Engineer: The target is a DUF5615 domain-containing protein from Flavobacteriaceae: MKLLLDENLPKKLKYRFPSTFNLITVPELEWGGVKNGDLLKKMNDENLKVLISIDKSFNHQQNLITHSVCLIVLKAKDNRYETLLKFMPKLLSVLNNALDPGVILIEQ

The starting minibinder is: SKKEIIIILKTIRSRAETIRFRLLDAIDYAEENGNGQTAAAEEEDDKILEEIKQFEKMLDKRIEELLQ

Backbone model:
């Protein structure tokens, strides 16, 4: 399953996922600086269905549905690796289920 | 046999994943204890971690081919 890590998430986090997931970071696609609406369009064009972020500002449910994107938001206090690492058990549990377009909110 | 090859490949793949997680734990520990990270050291750690992940993916592809 291909997963996109939002640009402000630590790249090191991708190495904490089982190899059954194919994690891609925004810099690896050279999409640095691409803003919310343009990011969803680019994801749809590349058939990337899942975005992991801490930022709900991608924000309109209808935009996510239109571009067939499941946005998973980690309700973290900051984007530090040590903070986000604590979310991994719940995140992996969510990822093992069917994912529909829209927002999934994960709390620590 | 084909079945034995699959078992061996699954074992190697599982151990590679464990090694990758252990390497990450060691890197995290070194950072927390002030053993300093340079940009060059972080790039080398990233390269090694990426190579291990690519190896795991290659094994998964081969296992899938054998299961056909």
């Amino acid at each position: 399953m291909k997963l996109l890590l939002d640009e402000n998430l630590p790249k090191k986090l991708k190495y904490r996922f089982p190899s059954t997931f194919n994690l891609i970071t925004v810099p690896e696609l050279e999409w640095g600086g691409v803003k919310n609406g343009d990011l969803l369009k680019k994801m749809n064009d590349e058939n990337l269905k899942v975005l992991i972020s801490i930022d709900k500002s991608f924000n309109h449910q209808q935009n996510l549905i239109t571009h067939s994107v499941c946005l998973i938001v980690l309700k973290a206090k900051d984007n530090r690796y040590e903070t986000l690492l604590k979310f991994m058990p719940k995140l992996l549990s969510v990822l093992n289920n069917a994912l529909d377009p829209g927002v999934i909110l994960i709390e620590q | 046999s084909k079945k034995e090859i699959i078992i061996i490949l699954k074992t190697i793949r599982s151990r590679a994943e464990t090694i990758r997680f252990r390497l990450l734990d060691a890197i995290d520990y070194a950072e927390e204890n002030g053993n300093g990270q340079t940009a060059a050291a972080e790039e080398e750690d990233d390269k090694i971690l990426e190579e291990i992940k690519q190896f795991e993916k290659m094994l998964d592809k081969r296992i899938e081919e054998l299961l056909q």

Analyst: Every structure and every effect on binding here comes from computation, not experiment.

Engineer: Which direction does predicted binding move with phenylalanine 21 to tryptophan, in the binder's first helix? The starting design has no reliable placement on the target, so Phe21 has no known partners.

Analyst: Downward. The larger ring leaves the placement just as uncertain, so no contact explains the decline.

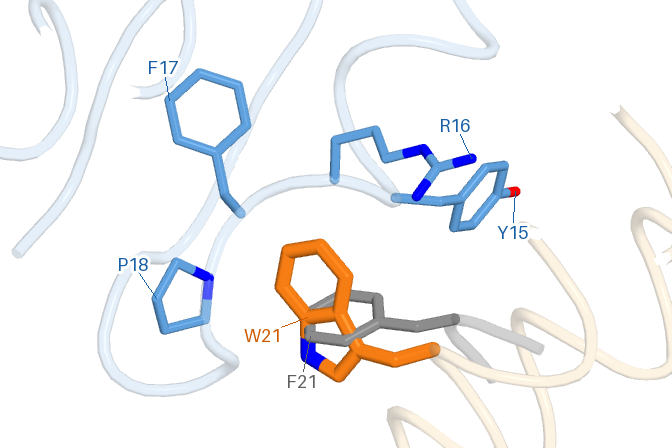
Phenylalanine 21 to tryptophan near target Tyr15, Arg16 and Phe17, with the old side chain gray, the new one orange and target residues blue. These views use one predicted model apiece and draw its polar contacts as dashes; a bond that most other predictions lack is treated as absent in the text.

Engineer: Do arginine 20 to methionine and lysine 57 to alanine, one in each helix and neither with known partners, make a better binder?

Analyst: No, a worse one by prediction. Both remove positive charge, but with the complex still undefined, the cause is unclear.

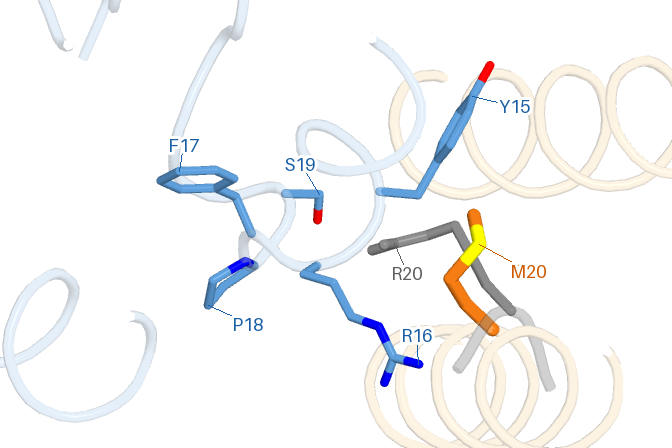
Arginine 20 to methionine near target Tyr15, Phe17 and Ser19.

Engineer: Is the aspartate 60 to leucine variant predicted to bind more strongly? Asp60, in the second helix, also has no assignable contacts.

Analyst: Yes, it appears to bind far more strongly and becomes the baseline. The binder now settles into a definite position, with Leu60 against target Ser19. Leucine probably costs less to shield from water than a charged carboxylate.

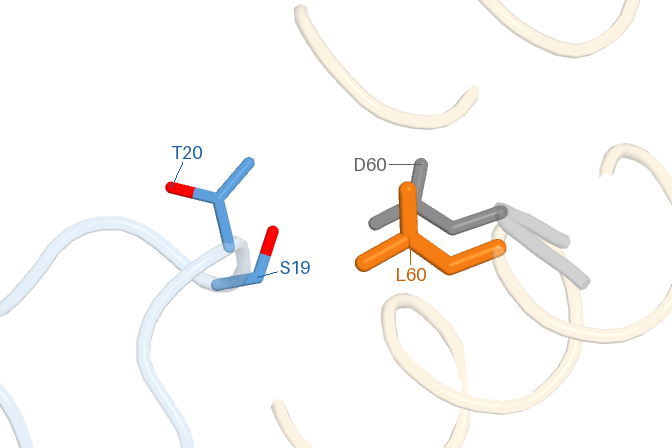
Aspartate 60 to leucine beside target Ser19 and Thr20.

Engineer: Are leucine 24 to tyrosine and lysine 53 to valine likely to be harmful? Leu24, in the first helix, nestles among target Lys12, Tyr15 and Arg16, with a backbone hydrogen bond to Arg16. Lys53, in the second, rests on Tyr15.

Analyst: Yes, likely very harmful, and the placement becomes uncertain again. Tyrosine may crowd a snug site, or valine may fall short of Tyr15.

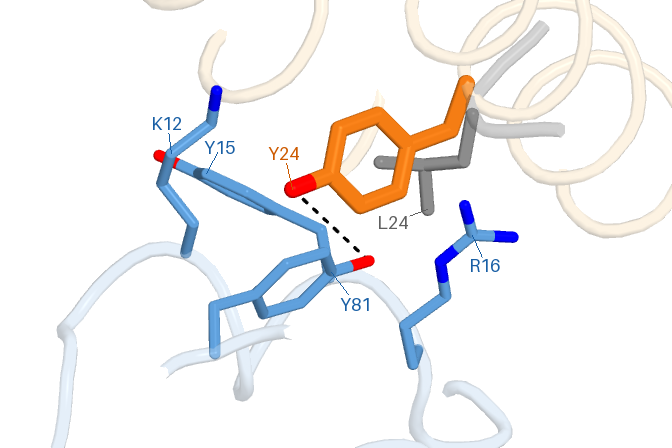
Leucine 24 to tyrosine among target Lys12, Tyr15, Arg16 and Tyr81.

Engineer: Which way does predicted binding go with aspartate 46 to glutamate? This second-helix residue forms a salt bridge with target Lys11 and both touches and hydrogen-bonds to Tyr15.

Analyst: Upward, making this the baseline. Glu46 loses the hydrogen bond but keeps the salt bridge and lies against both residues. Its extra methylene plausibly adds packing while preserving the charge.

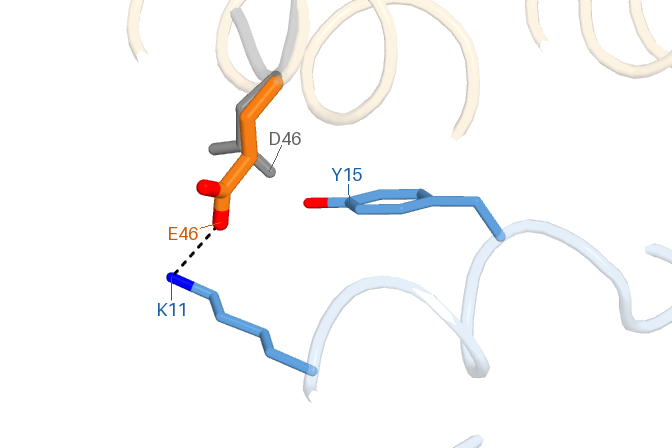
Aspartate 46 to glutamate beside target Lys11 and Tyr15.

Engineer: Does glutamate 31 to aspartate improve the binder? Glu31, in the first helix, pairs with target Lys12.

Analyst: No, it's predicted to be about the same, so Glu31 stays. Aspartate makes the same salt bridge, suggesting that Lys12 can accommodate either length.

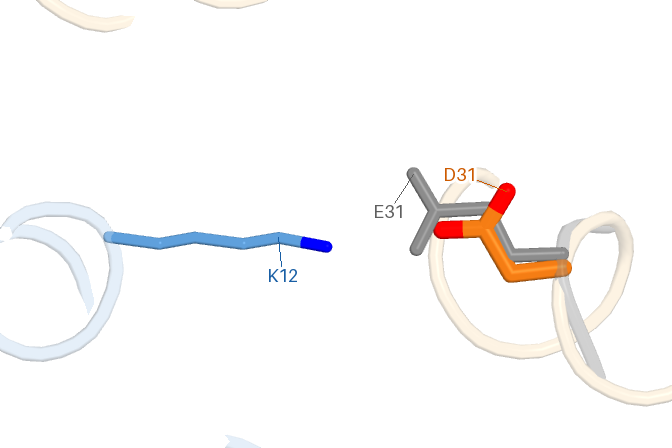
Glutamate 31 to aspartate beside target Lys12.

Engineer: Is aspartate 28 to glutamate predicted to strengthen binding? A helical turn away, Asp28 forms salt bridges with target Lys12 and Arg16, and touches and hydrogen-bonds to Tyr81.

Analyst: No, it appears to weaken it. Glu28 keeps Arg16 and Tyr81 but loses Lys12, perhaps because the longer chain carries its charge out of position.

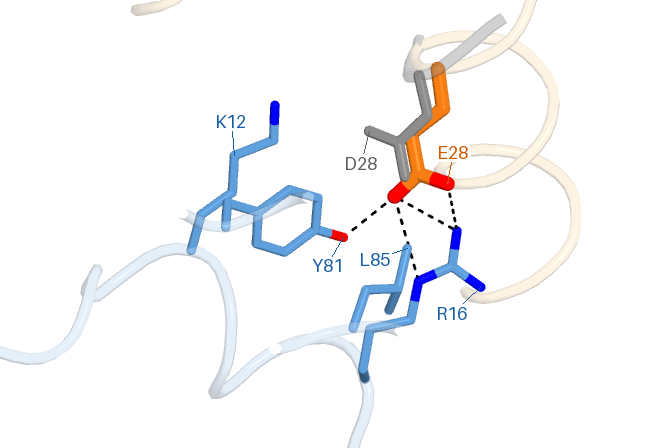
Aspartate 28 to glutamate among target Lys12, Arg16 and Tyr81.

Engineer: Are threonine 38 to serine and lysine 53 to leucine likely to hurt? Thr38, in the binder's loop, has no lasting target contact, while Lys53 leans on target Tyr15.

Analyst: No, likely beneficial, and both enter the baseline. Leu53 meets target Tyr15 and Ser19, and binder Leu60 now reaches target Thr20. Ser38 makes no steady contact. A nonpolar side chain may suit the aromatic ring, though the two replacements' effects can't be separated.

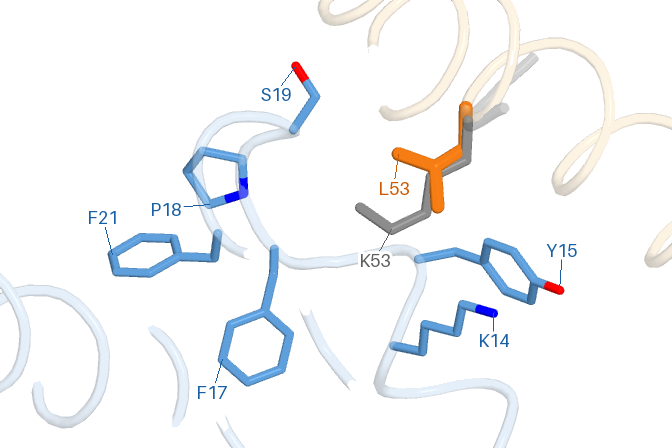
Lysine 53 to leucine near target Tyr15 and Ser19.

Engineer: Where does predicted binding move with lysine 10 to arginine, at a first-helix position with no consistent target contact?

Analyst: Nowhere; it stays essentially flat, and Lys10 remains. Arginine keeps the charge and finds no partner either, which probably explains the indifference.

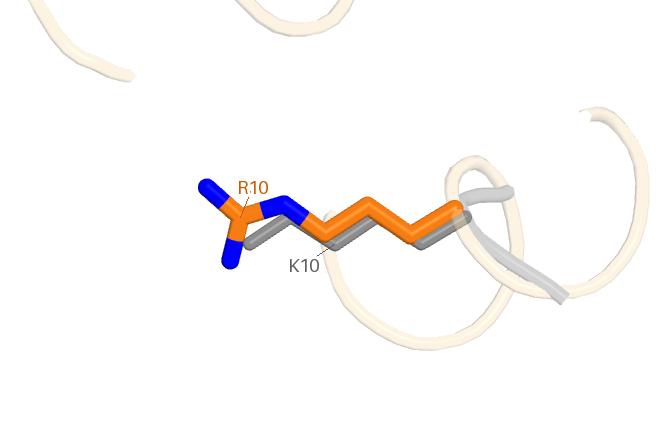
Lysine 10 to arginine, with no target residue close enough to be drawn.

Engineer: Does phenylalanine 21 to glutamate make a better binder? In the baseline, its ring sits against target Arg16 and Phe17.

Analyst: No, the prediction is worse. Glu21 only grazes Arg16, and binder Glu17 loses a hydrogen bond to target Ser19. Even beside an arginine, an acid seems a poor substitute for the ring's broad packing surface.

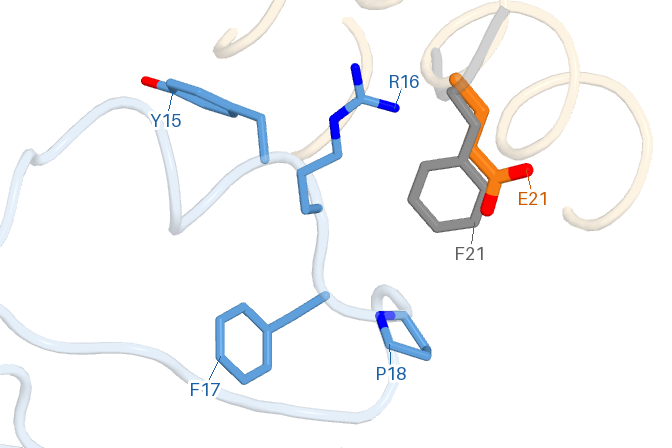
Phenylalanine 21 to glutamate near target Arg16 and Phe17.

Engineer: Is a variant with glutamate 46 to tryptophan and lysine 57 to phenylalanine predicted to bind more strongly? Glu46 touches target Tyr15 and pairs with Lys11, and Lys57 hydrogen-bonds to target Asn22.

Analyst: No, it appears to bind far more weakly, with no dependable docking position. Neither aromatic side chain can reproduce the charged group it replaces, so either could be responsible.

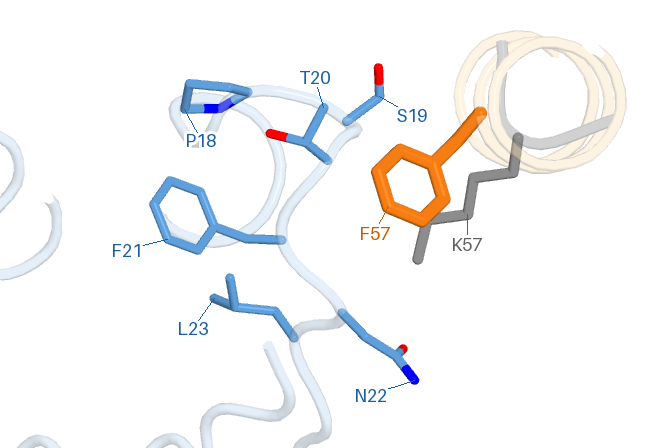
Lysine 57 to phenylalanine, laid onto the earlier design's pose near target Ser19 and Asn22.

Engineer: Are arginine 20 to valine and leucine 49 to valine likely to do harm? Arg20 hydrogen-bonds to the target backbone at Tyr15 and Phe17, and Leu49, in the second helix, lies against Tyr15.

Analyst: Yes, severe harm is predicted, and the binder loses its defined placement. Valine's side chain cannot hydrogen-bond, has less reach than leucine's and suits helices poorly. Any of these could contribute.

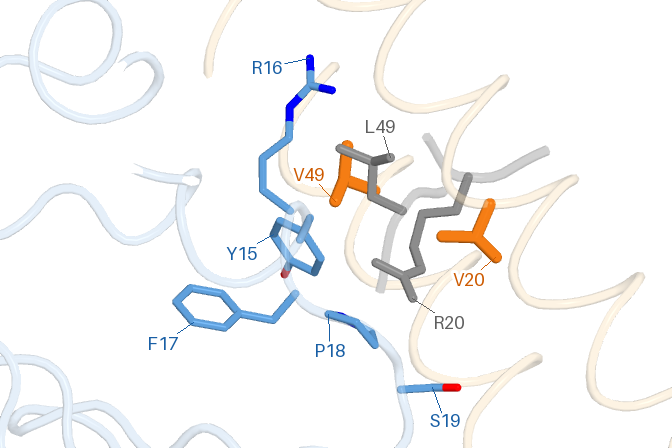
Arginine 20 to valine and leucine 49 to valine, laid onto the earlier design's pose near target Tyr15 and Phe17.

Engineer: Which direction does predicted binding take with phenylalanine 21 to aspartate and leucine 60 to histidine? Phe21 covers target Arg16 and Phe17, while Leu60 meets target Ser19 and Thr20.

Analyst: Steeply downward. Asp21 merely brushes Tyr15 and Arg16, and His60 keeps only Thr20. Binder Arg13 and Glu17 also lose contacts with the target's Pro18–Ser19 loop. Giving up nonpolar packing at both positions may loosen that whole region.

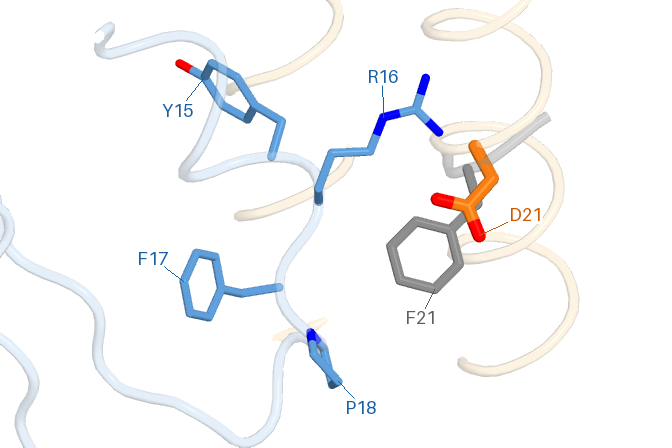
Phenylalanine 21 to aspartate near target Tyr15, Arg16 and Phe17.

Engineer: Do leucine 24 to isoleucine and glutamate 50 to lysine improve the binder? Leu24 contacts target Lys12, Tyr15 and Arg16. Glu50, in the second helix, pairs with target Lys14 and touches and hydrogen-bonds to Tyr15.

Analyst: No, it's predicted to be much the same, so neither is kept. Ile24 retains leucine's partners, while Lys50 keeps only the packing against Tyr15. Binder Lys57 gains a hydrogen bond to the backbone of target Phe21. Glu50's polar contacts may be dispensable, or their loss may be offset.

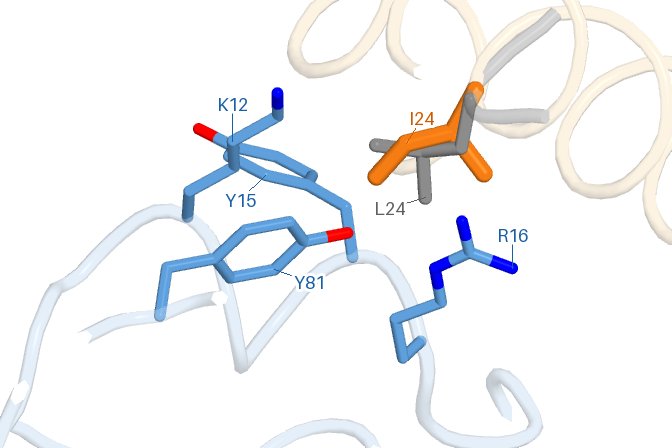
Leucine 24 to isoleucine among target Lys12, Tyr15 and Arg16.

Engineer: Is glutamate 50 to lysine predicted to bind more strongly when combined with glutamate 56 to methionine? Glu50 engages target Lys14 and Tyr15, and Glu56 touches and hydrogen-bonds to target Ser19.

Analyst: No, it appears far weaker, and the placement is unreliable. Lys50 is tolerated alongside Ile24, so suspicion falls on Met56, or on removing both acids opposite a positively charged surface.

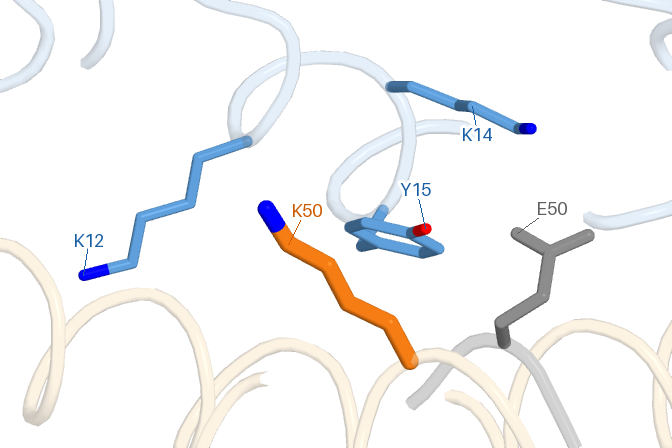
Glutamate 50 to lysine, laid onto the earlier design's pose near target Lys14 and Tyr15.

Engineer: Is arginine 13 to lysine likely to be harmful? This first-helix arginine hydrogen-bonds to target Ser19.

Analyst: No, likely neutral, and the baseline keeps Arg13. Lysine hardly reaches Ser19, so that hydrogen bond seems to contribute little.

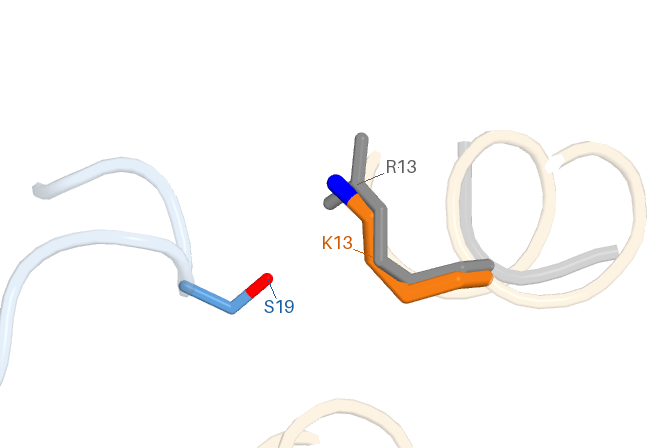
Arginine 13 to lysine near target Ser19.

Engineer: How does predicted binding move with glutamate 17 to methionine and glutamate 46 to aspartate? Glu17, in the first helix, touches target Pro18 and hydrogen-bonds to Ser19 and its backbone. Glu46 engages target Lys11 and Tyr15.

Analyst: Sharply downward. Met17 keeps only Pro18, Asp46 loses Lys11 and scarcely meets Tyr15, and binder Leu60 slips off Ser19. Shortening residue 46 undoes an earlier gain, and the missing hydrogen bonds may add to the cost.

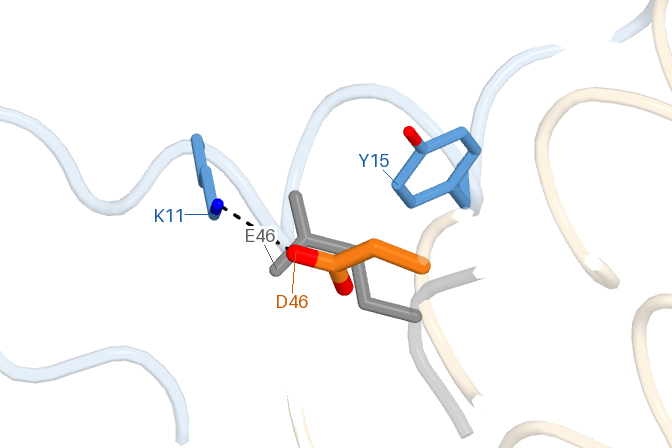
Glutamate 46 to aspartate near target Lys11 and Tyr15.

Engineer: Does glutamate 46 to leucine, on its own, make a better binder? Glu46 lies against target Tyr15 and Lys11, forming a salt bridge with the latter.

Analyst: No, a far worse one by prediction, with no settled position on the target. Leucine offers packing but no charge, which suggests that pairing with Lys11 helps locate the second helix.

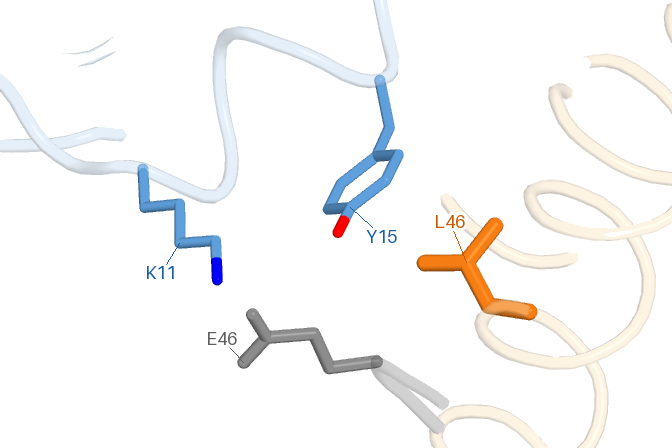
Glutamate 46 to leucine, laid onto the earlier design's pose beside target Lys11 and Tyr15.

Engineer: Is a variant with aspartate 28 to methionine and leucine 53 to methionine predicted to bind more strongly? Asp28 pairs with target Lys12 and Arg16 and touches and hydrogen-bonds to Tyr81. Leu53 contacts target Tyr15 and Ser19.

Analyst: Yes, it appears stronger and becomes the baseline. Met28 lies against Lys12 and Tyr81, and Met53 keeps Tyr15 alone. Binder Leu24 and Asp25 gain contact with Tyr81, and Ile27 with Lys12, while Glu17 lets go of Pro18 and Ser19. Added packing around Lys12 and Tyr81 may outweigh the lost polar contacts, though neither methionine can be credited separately.

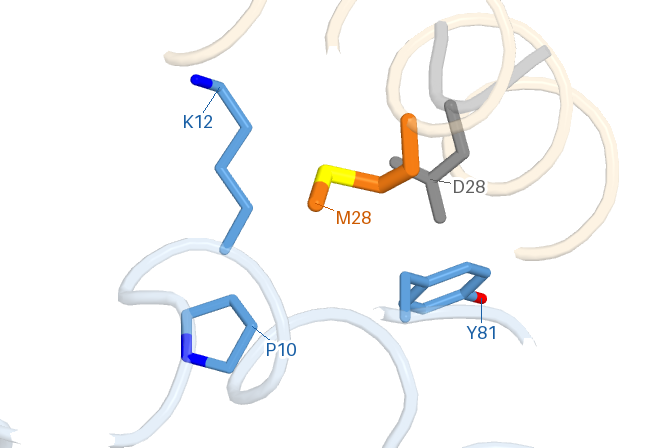
Aspartate 28 to methionine near target Lys12 and Tyr81, with the old binder laid onto the new pose.

Engineer: Which design comes out best overall?

Analyst: That last variant, carrying Met28, Ser38, Glu46, Met53 and Leu60. It has a confidently modelled interface and is predicted to bind far better than the start.

Its sequence is: SKKEIIIILKTIRSRAETIRFRLLDAIMYAEENGNGQSAAAEEEDEKILEEIMQFEKMLLKRIEELLQ

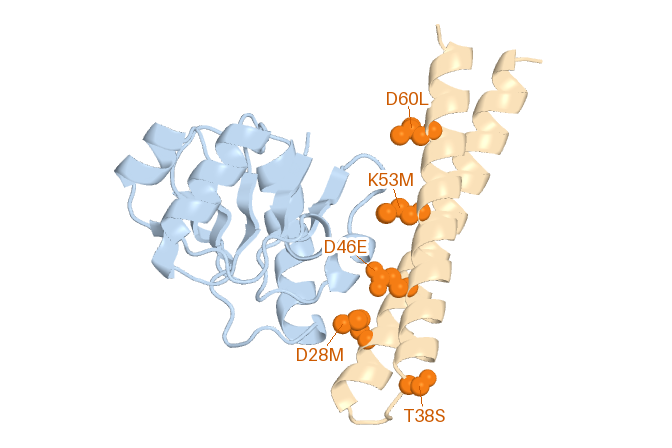
The whole final complex, target pale blue and binder pale orange, with side chains that differ from the start as orange spheres.

Engineer: What does this target want from a binder?

Analyst: The predictions favor nonpolar packing bordered by well-placed charges. Target Tyr15 is central, surrounded by binder Leu24, Leu49, Met53, Glu46 and Glu50, while Arg20 hydrogen-bonds to the backbone there and at Phe17. Phe21 covers target Arg16 and Phe17, Met28 covers Lys12 and Tyr81, and Leu60 meets the loop at Thr20.

Acids answer the target's basic residues: Glu46 for Lys11, Asp25 for Arg16, and either glutamate or aspartate at 31 for Lys12. Lysine and arginine appear interchangeable at binder positions 10 and 13.

The clearest things to avoid are losing the acid at 46, putting an acid at 21, glutamate at 28, and returning to aspartate at 60. Tyrosine at 24, valine at 20, 49 or 53, and methionine at 56 also warrant caution, although the evidence against them comes only from paired replacements.